# Substitutions in a minibinder against a GCN5-related N-acetyltransferase

Target, a GCN5-related N-acetyltransferase from Cyanophyceae: MNQFNVIQANSTHIEVIAPLFNSYRQFYGQTADLIQVRDFLYDRFIKEDSVILIAVIQHNTFDCLGFTQLYPSFSSVAMQRIWILNDLFVLPEFRNQGIGTALLYAAKGFAIHTKAKRLTLATAIDNYAAQKLYEKAGYTKDETFYHYQLDVSISRSNEFNS

Starting binder, 81 residues: MSLEERFSLETINEGLSLFFEYAELGMSDDEFLKKAIEIFKDDKEALEFLLRRAKYGGYGEKYKKRFKKLAKRIEEYLKSR

Co-folded model of the target and the binder:
């Protein structure tokens, strides 16, 4: 097994992240769309509104094996930074080799370095492997609050206009 | 490691963009290989990097058959040179 390390990505890594992000989206039932994925990632780097950490083969930052993406937020009560660990994906061929753990460890280190109060995430109730991974990494399940959604997207029922 | 020390970031990204052209813009296997050889000046390690990207680059199910074919084409070239 090749050794790997975790680095923070920048815009020069878009071409190696995009296919992984595209696969990640397909895992969640979305259609493949490399053009939109590249545009989305570009916007994240230009606007500096996320942090992407990538697992790469040691000494080759363009051999990307997995990624995690952190979105910035705040705790108003604490008046502190928090990070939302929104995405975690490892190439199927390289799973169960410690890469997911290394990405979580790097995310923790990044959060500590930026003096954040906490990292938060959500995972599917039936994704038992991810739940075990997060719990081993020190995350605790928070069942104190209901989380509500309001869909504000444009209706897809009309044709001519959409 | 050594790819970033051997080639500029501009060259590496030019080579990586071939995968987008291949996936979305109708580039053939042979055209991919020809351009990859030109961009990287037939460097063996760079072509092996592209082979790894074709096999393990994570493009997903939509592109699996095409990229498997591309990987075979690159692998055959590397063996024959």
């Amino acid at each position: 097994m090749n050794q790997f390390n975790v680095i923070q990505a920048n815009s020069t890594h878009i071409e190696v992240i995009a296919p992984l992000f595209n696969s990640y989206r397909q895992f969640y039932g979305q259609t493949a769309d490399l053009i939109q994925v590249r545009d989305f990632l570009y916007d994240r780097f230009i606007k500096e509104d996320s942090v992407i950490l990538i697992a790469v083969i040691q000494h080759n930052t363009f051999d990307c094996l997995g990624f995690t993406q952190l979105y910035p937020s705040f705790s108003s009560v604490a008046m502190q930074r928090i990070w939302i660990l929104n995405d975690l994906f490892v190439l199927p061929e390289f799973r169960n080799q410690g890469i997911g753990t290394a990405l979580l460890y790097a995310a923790k280190g990044f959060a500590i370095h930026t003096k954040a109060k906490r990292l938060t995430l959500a995972t599917a109730i039936d994704n038992y492997a991810a739940q075990k991974l997060y719990e081993k990494a020190g995350y605790t399940k928070d069942e104190t609050f209901y989380h509500y959604q309001l869909d504000v997207s444009i209706s897809r029922s009309n044709e001519f206009n959409s | 490691m050594s790819l970033e020390e051997r080639f500029s970031l501009e060259t590496i990204n030019e080579g990586l963009s071939l995968f987008f052209e291949y996936a979305e813009l109708g580039m053939s296997d042979d055209e991919f290989l020809k351009k990859a050889i030109e961009i990287f000046k037939d460097d063996k390690e760079a072509l092996e990097f592209l082979l790894r990207r074709a096999k393990y680059g994570g493009y997903g199910e939509k592109y699996k058959k095409r990229f498997k074919k591309l990987a075979k084409r690159i692998e055959e070239y590397l063996k024959s040179r």

The target site combines helical residues (E15, V16, P19, S23, L34, I35, R38) with loops carrying A32, D33, N60 to C64, and L91 to F94. All structures and binding outcomes here are computed, not measured. Each variant is made from, and compared with, the current lead, which is initially the starting binder.

## E to F at position 4

Q: What follows from changing E to F at position 4, in a binder loop?

A: Predicted affinity falls. Binder E4 hydrogen-bonds to target T61, including its backbone, and packs against T61 and F62. With F4, no reliable pose emerges, plausibly because the ring cannot replace those hydrogen bonds.

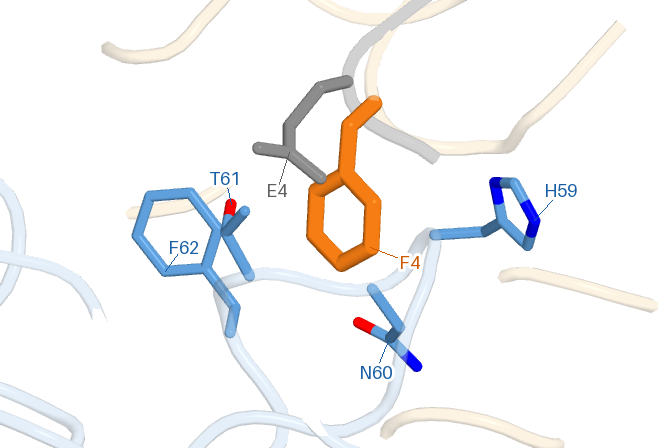
E to F at position 4 near target T61 and F62, with the old side chain gray, the new one orange and target residues blue. Throughout, dashed lines are the polar contacts of just the one model drawn; a bond that most other predictions lack is treated as absent in the text.

## F to I at position 20

Q: How does F to I at position 20, in the binder's first helix, fare?

A: It is predicted to strengthen binding and becomes the current lead. Both side chains pack against target L34, I35 and R38, but binder E24 now hydrogen-bonds to the target L34 backbone and meets I35, despite nearing the like-charged D33. The smaller isoleucine may let the helix settle closer.

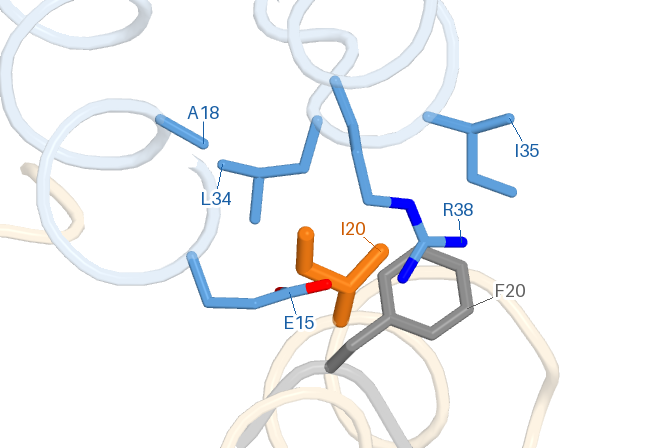
F to I at position 20 beside target L34, I35 and R38.

## L to F at position 9, L to A at 16, E to S at 24

Q: What if the first helix takes L to F at position 9, L to A at 16 and E to S at 24?

A: Predicted affinity falls sharply, and the placement becomes uncertain. In the lead, both leucines touch target F62, binder L16 also covers target E15 and V16, and binder E24 holds target L34. Any of these substitutions could be responsible.

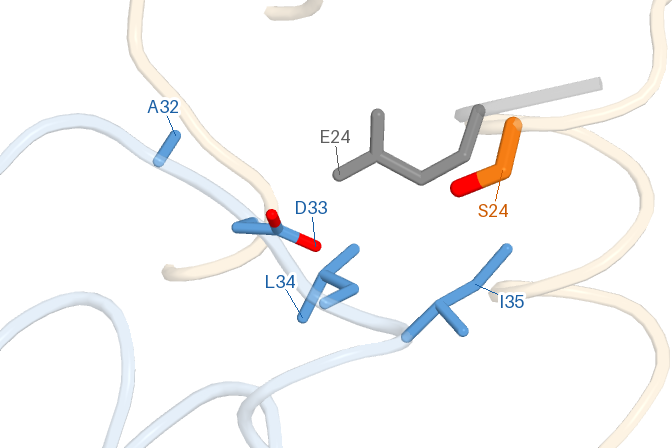
E to S at position 24 near target D33, L34 and I35.

## I to W at position 20

Q: What does I to W at position 20 do?

A: The variant scores below the current lead. Tryptophan still meets target L34, I35 and R38, but binder E24 loses its hold on target L34. As with the original phenylalanine, a bulky ring seems to hinder that neighboring contact.

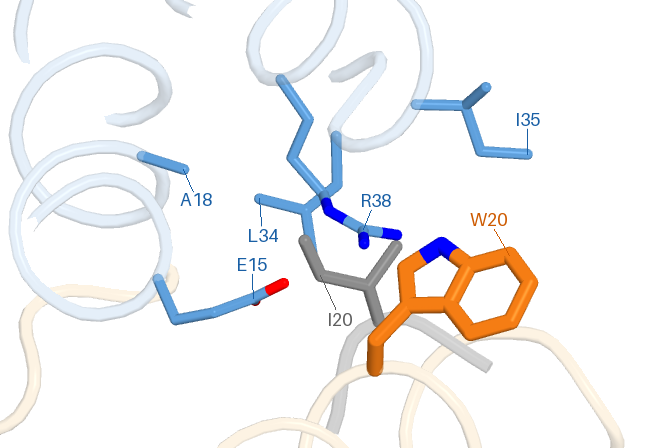
I to W at position 20 beside target L34, I35 and R38.

## L to A at position 9, E to F at 24, F to V at 49

Q: How do L to A at position 9, E to F at 24 and F to V at 49 perform together?

A: They are predicted to weaken binding. Binder A9 trades target F62 for T12, and binder V49, in the third helix, only grazes F62. Binder F24 merely brushes target L34, without the hydrogen bond. Thinner packing may explain the result, though no substitution is isolated.

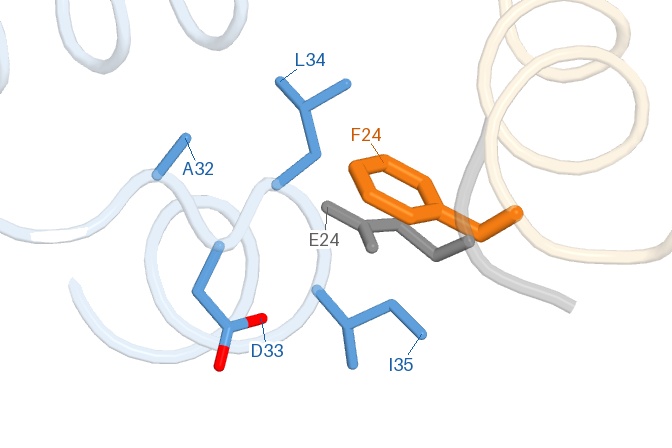
E to F at position 24 near target D33, L34 and I35.

## L to V at position 9, I to V at 20, F to I at 49

Q: What comes of L to V at position 9, I to V at 20 and F to I at 49?

A: Predicted affinity holds about level, so the lead stays. Binder V9 touches target T12 and F62, binder V20 keeps only target R38, and binder I49 makes little contact. New packing of binder Y56 against target E93 and F94 may offset the losses.

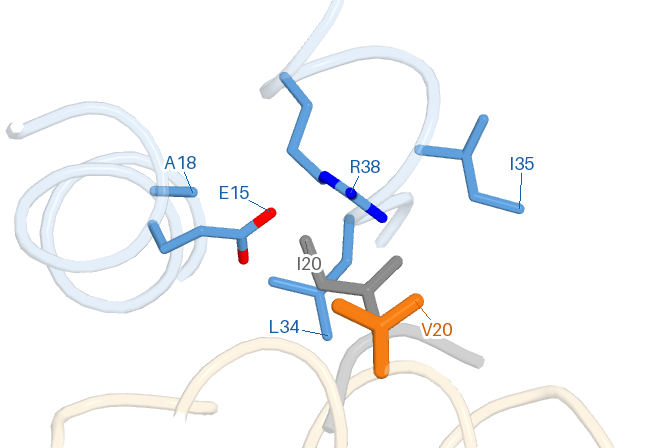
I to V at position 20 near target L34, I35 and R38.

## L to P at position 16

Q: What is the effect of L to P at position 16?

A: The variant scores far below the current lead and finds no dependable pose. Proline removes the leucine that covers target E15, V16 and F62. Lacking a backbone NH, it probably also distorts the middle of the helix.

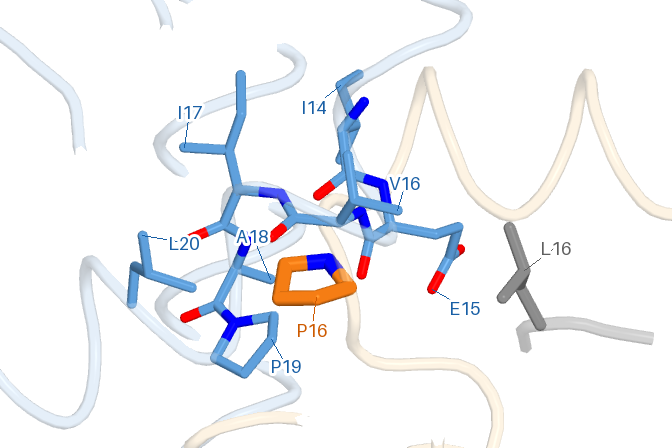
L to P at position 16, laid onto the lead's pose near target E15, V16 and P19.

## L to P at position 9, T to D at 11, F to L at 19

Q: Where do L to P at position 9, T to D at 11 and F to L at 19 take the binder?

A: Predicted affinity rises substantially, and all three are carried forward. Binder P9 still packs against target F62, while positions 11 and 19 make no lasting target contact before or after. Binder E4 gains contacts with target N60 and T61, and binder I20 reaches target E15. Proline and aspartate often suit the start of a helix, so the benefit may be structural, but credit cannot be divided.

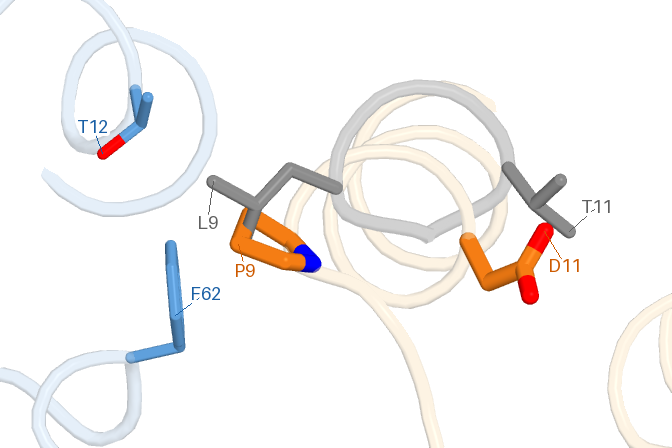
L to P at position 9 and T to D at 11, with target T12 and F62.

## G to V at position 58

Q: What happens with G to V at position 58, in the loop after the binder's third helix?

A: Predicted affinity falls. Valine keeps the backbone hydrogen bond to target S23 and adds packing against P19, S23 and L91. However, binder I20 loses target E15 and binder E24 loses target I35, so the added bulk may shift the binder.

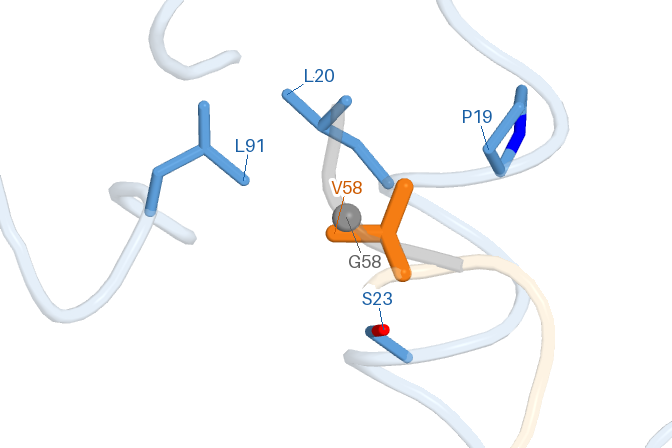
G to V at position 58 among target P19, S23 and L91.

## P to K at position 9, Y to M at 56, Y to F at 63

Q: How does the binder respond to P to K at position 9, Y to M at 56 and Y to F at 63?

A: It scores below the current lead. Binder K9 retains target F62, and binder M56 moves from target E93 to L65, L91 and F94. Binder F63, in the fourth helix, loses the tyrosine's packing on target A32 and L34, and the hydrogen bonds to target S23 vanish. These losses may outweigh the new packing.

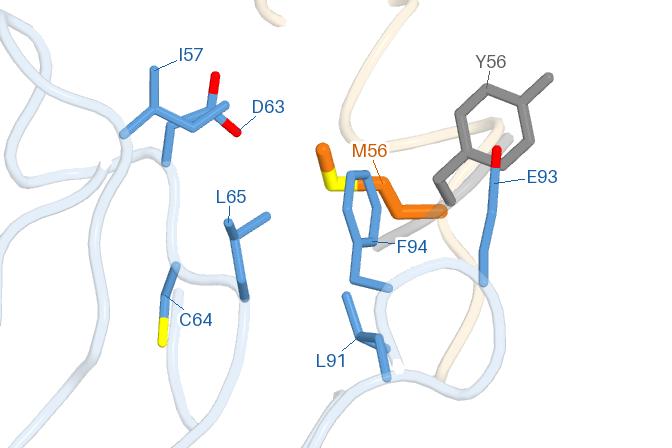
Y to M at position 56 near target L65, L91, E93 and F94.

## R to Q at position 53

Q: What results from R to Q at position 53, in the third helix?

A: This is predicted to weaken binding greatly. Binder R53 forms a salt bridge with target D63 and hydrogen-bonds to the C64 backbone. Shorter, neutral glutamine manages only a hydrogen bond to D63, suggesting that charge and reach matter.

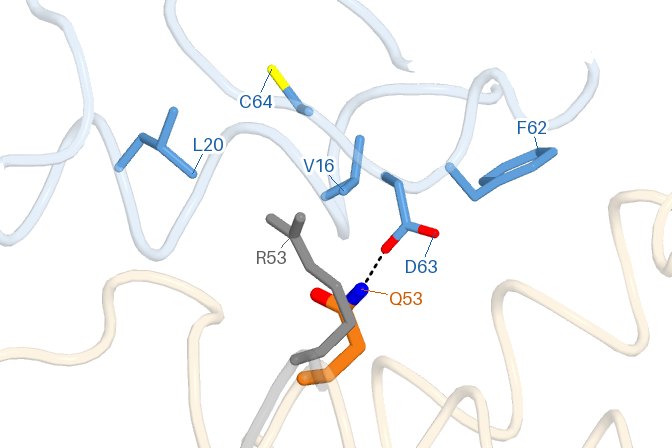
R to Q at position 53 near target D63 and C64.

## R to L at position 53

Q: And R to L at position 53?

A: Predicted affinity falls steeply. Leucine scarcely reaches target D63 and can form neither the salt bridge nor the hydrogen bond. A nonpolar side chain appears to be a poor partner for this acidic spot.

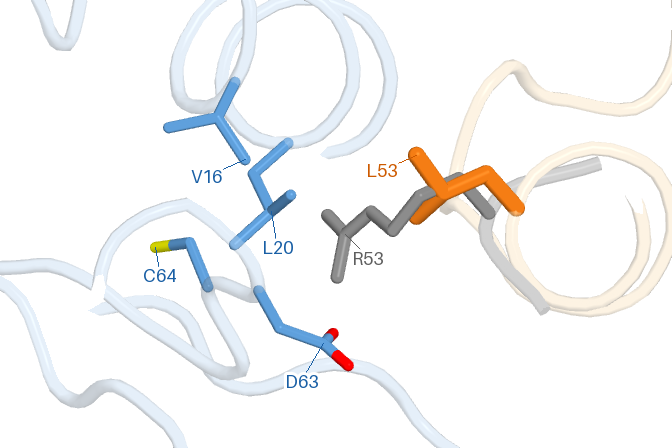
R to L at position 53 near target D63 and C64.

## L to H at position 16, G to Q at 60, Y to F at 63

Q: What do L to H at position 16, G to Q at 60 and Y to F at 63 produce?

A: The variant scores well below the current lead. Binder H16 keeps target E15 and V16 and adds a hydrogen bond to the F62 backbone. Binder Q60 swaps a backbone hydrogen bond to target S23 for packing on A32, and binder F63 again loses contact. Each could contribute.

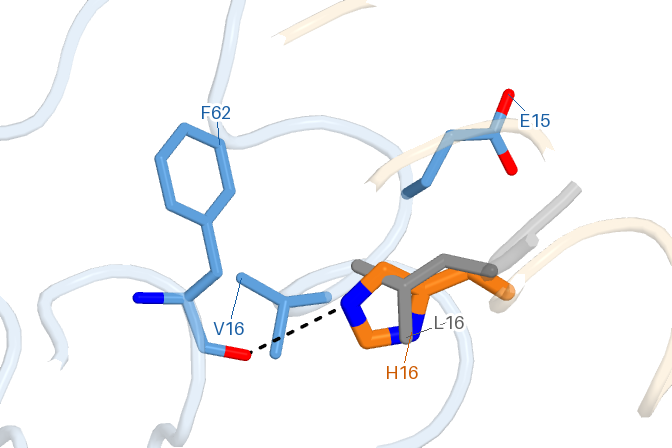
L to H at position 16 beside target E15, V16 and F62.

## N to A at position 13

Q: What does N to A at position 13, in the first helix, bring?

A: Predicted affinity rises, making this the current lead. Alanine gives up a hydrogen bond to the target T12 backbone and only skims T12 and E15, while binder P9 gains packing on T12. Other contacts with target R38 and S23 lapse, so contacts explain little; alanine's preference for helices may help.

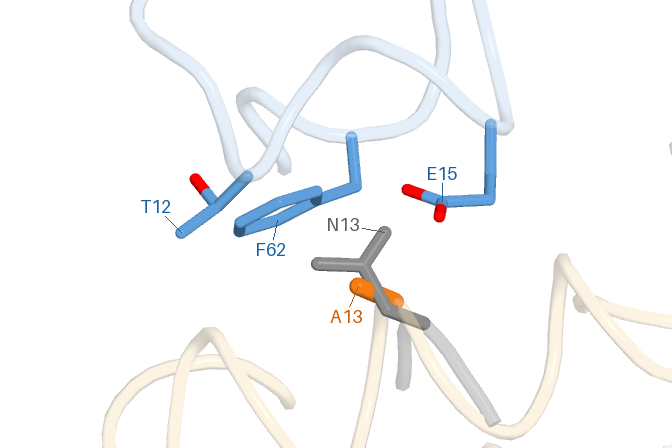
N to A at position 13 near target T12, E15 and F62.

## R to E at position 53, G to A at 58, K to E at 62

Q: What is the outcome of R to E at position 53, G to A at 58 and K to E at 62?

A: They are predicted to weaken binding severely, leaving no trustworthy pose. In the lead, binder G58 hydrogen-bonds to target S23 and binder K62 to the target A32 backbone. Placing a negative charge opposite target D63 is the likeliest cause, given the other results at position 53, but it is not isolated.

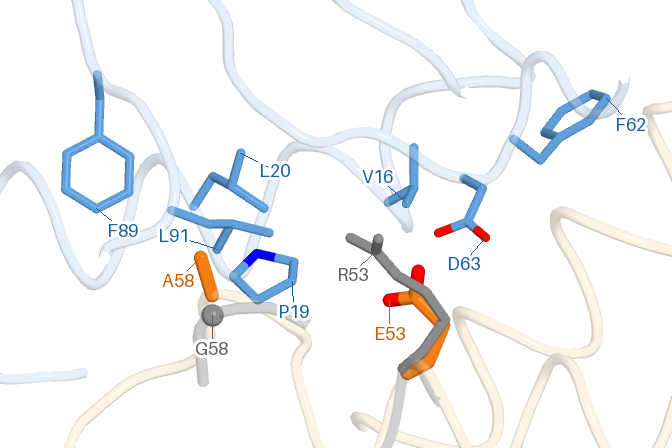
R to E at position 53 and G to A at 58, laid onto the lead's pose near target P19, D63 and L91.

## S to A at position 17

Q: How does S to A at position 17 compare?

A: It scores about level with the current lead, which keeps its serine. Alanine still packs against target E15 but drops the hydrogen bond to R38, which therefore seems to add little.

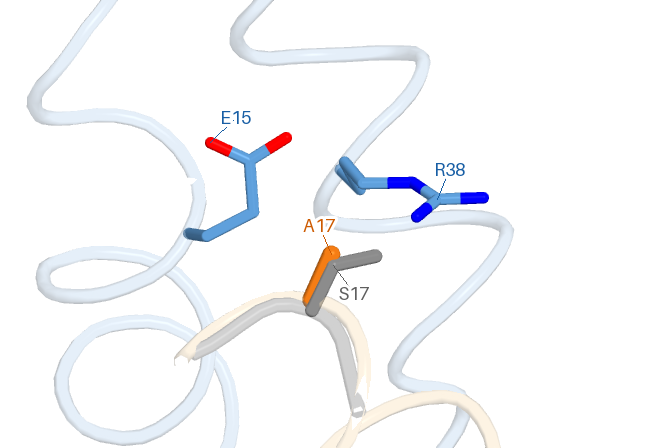
S to A at position 17 beside target E15 and R38.

## The final design and what the target wants

The best design carries L to P at position 9, T to D at 11, N to A at 13, F to L at 19 and F to I at 20. It scores far above the starting binder, with a confidently predicted interface.

Final sequence: MSLEERFSPEDIAEGLSLLIEYAELGMSDDEFLKKAIEIFKDDKEALEFLLRRAKYGGYGEKYKKRFKKLAKRIEEYLKSR

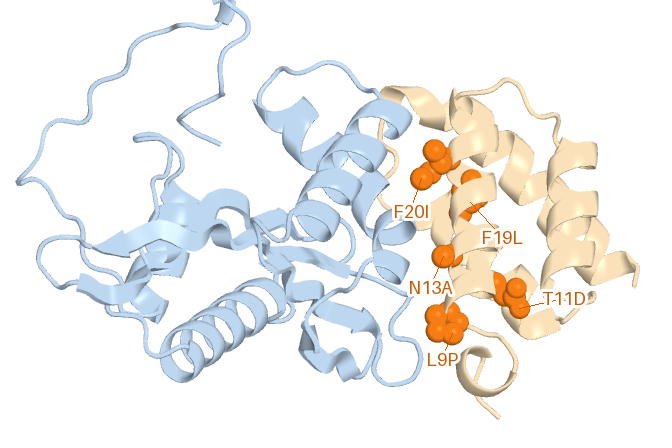
The final complex, with the target pale blue, the binder pale orange and side chains that differ from the start as orange spheres.

The predictions favor a long, positive side chain at binder position 53, facing target D63 and C64, and a hydrogen-bonding glutamate at position 4, facing target T61. Binder P9, I12, L16 and F49 supply nonpolar packing around target F62. Near target L34, the predictions favor a medium aliphatic residue at position 20, which leaves binder E24 able to reach the target backbone. They also favor alanine at 13 and glycine at 58. Evidence for P9, D11, L19 and keeping Y63 comes only from combined substitutions.

The predictions argue against aromatic rings at binder positions 4 and 20, proline at 16, valine at 58 and any loss of the arginine at 53.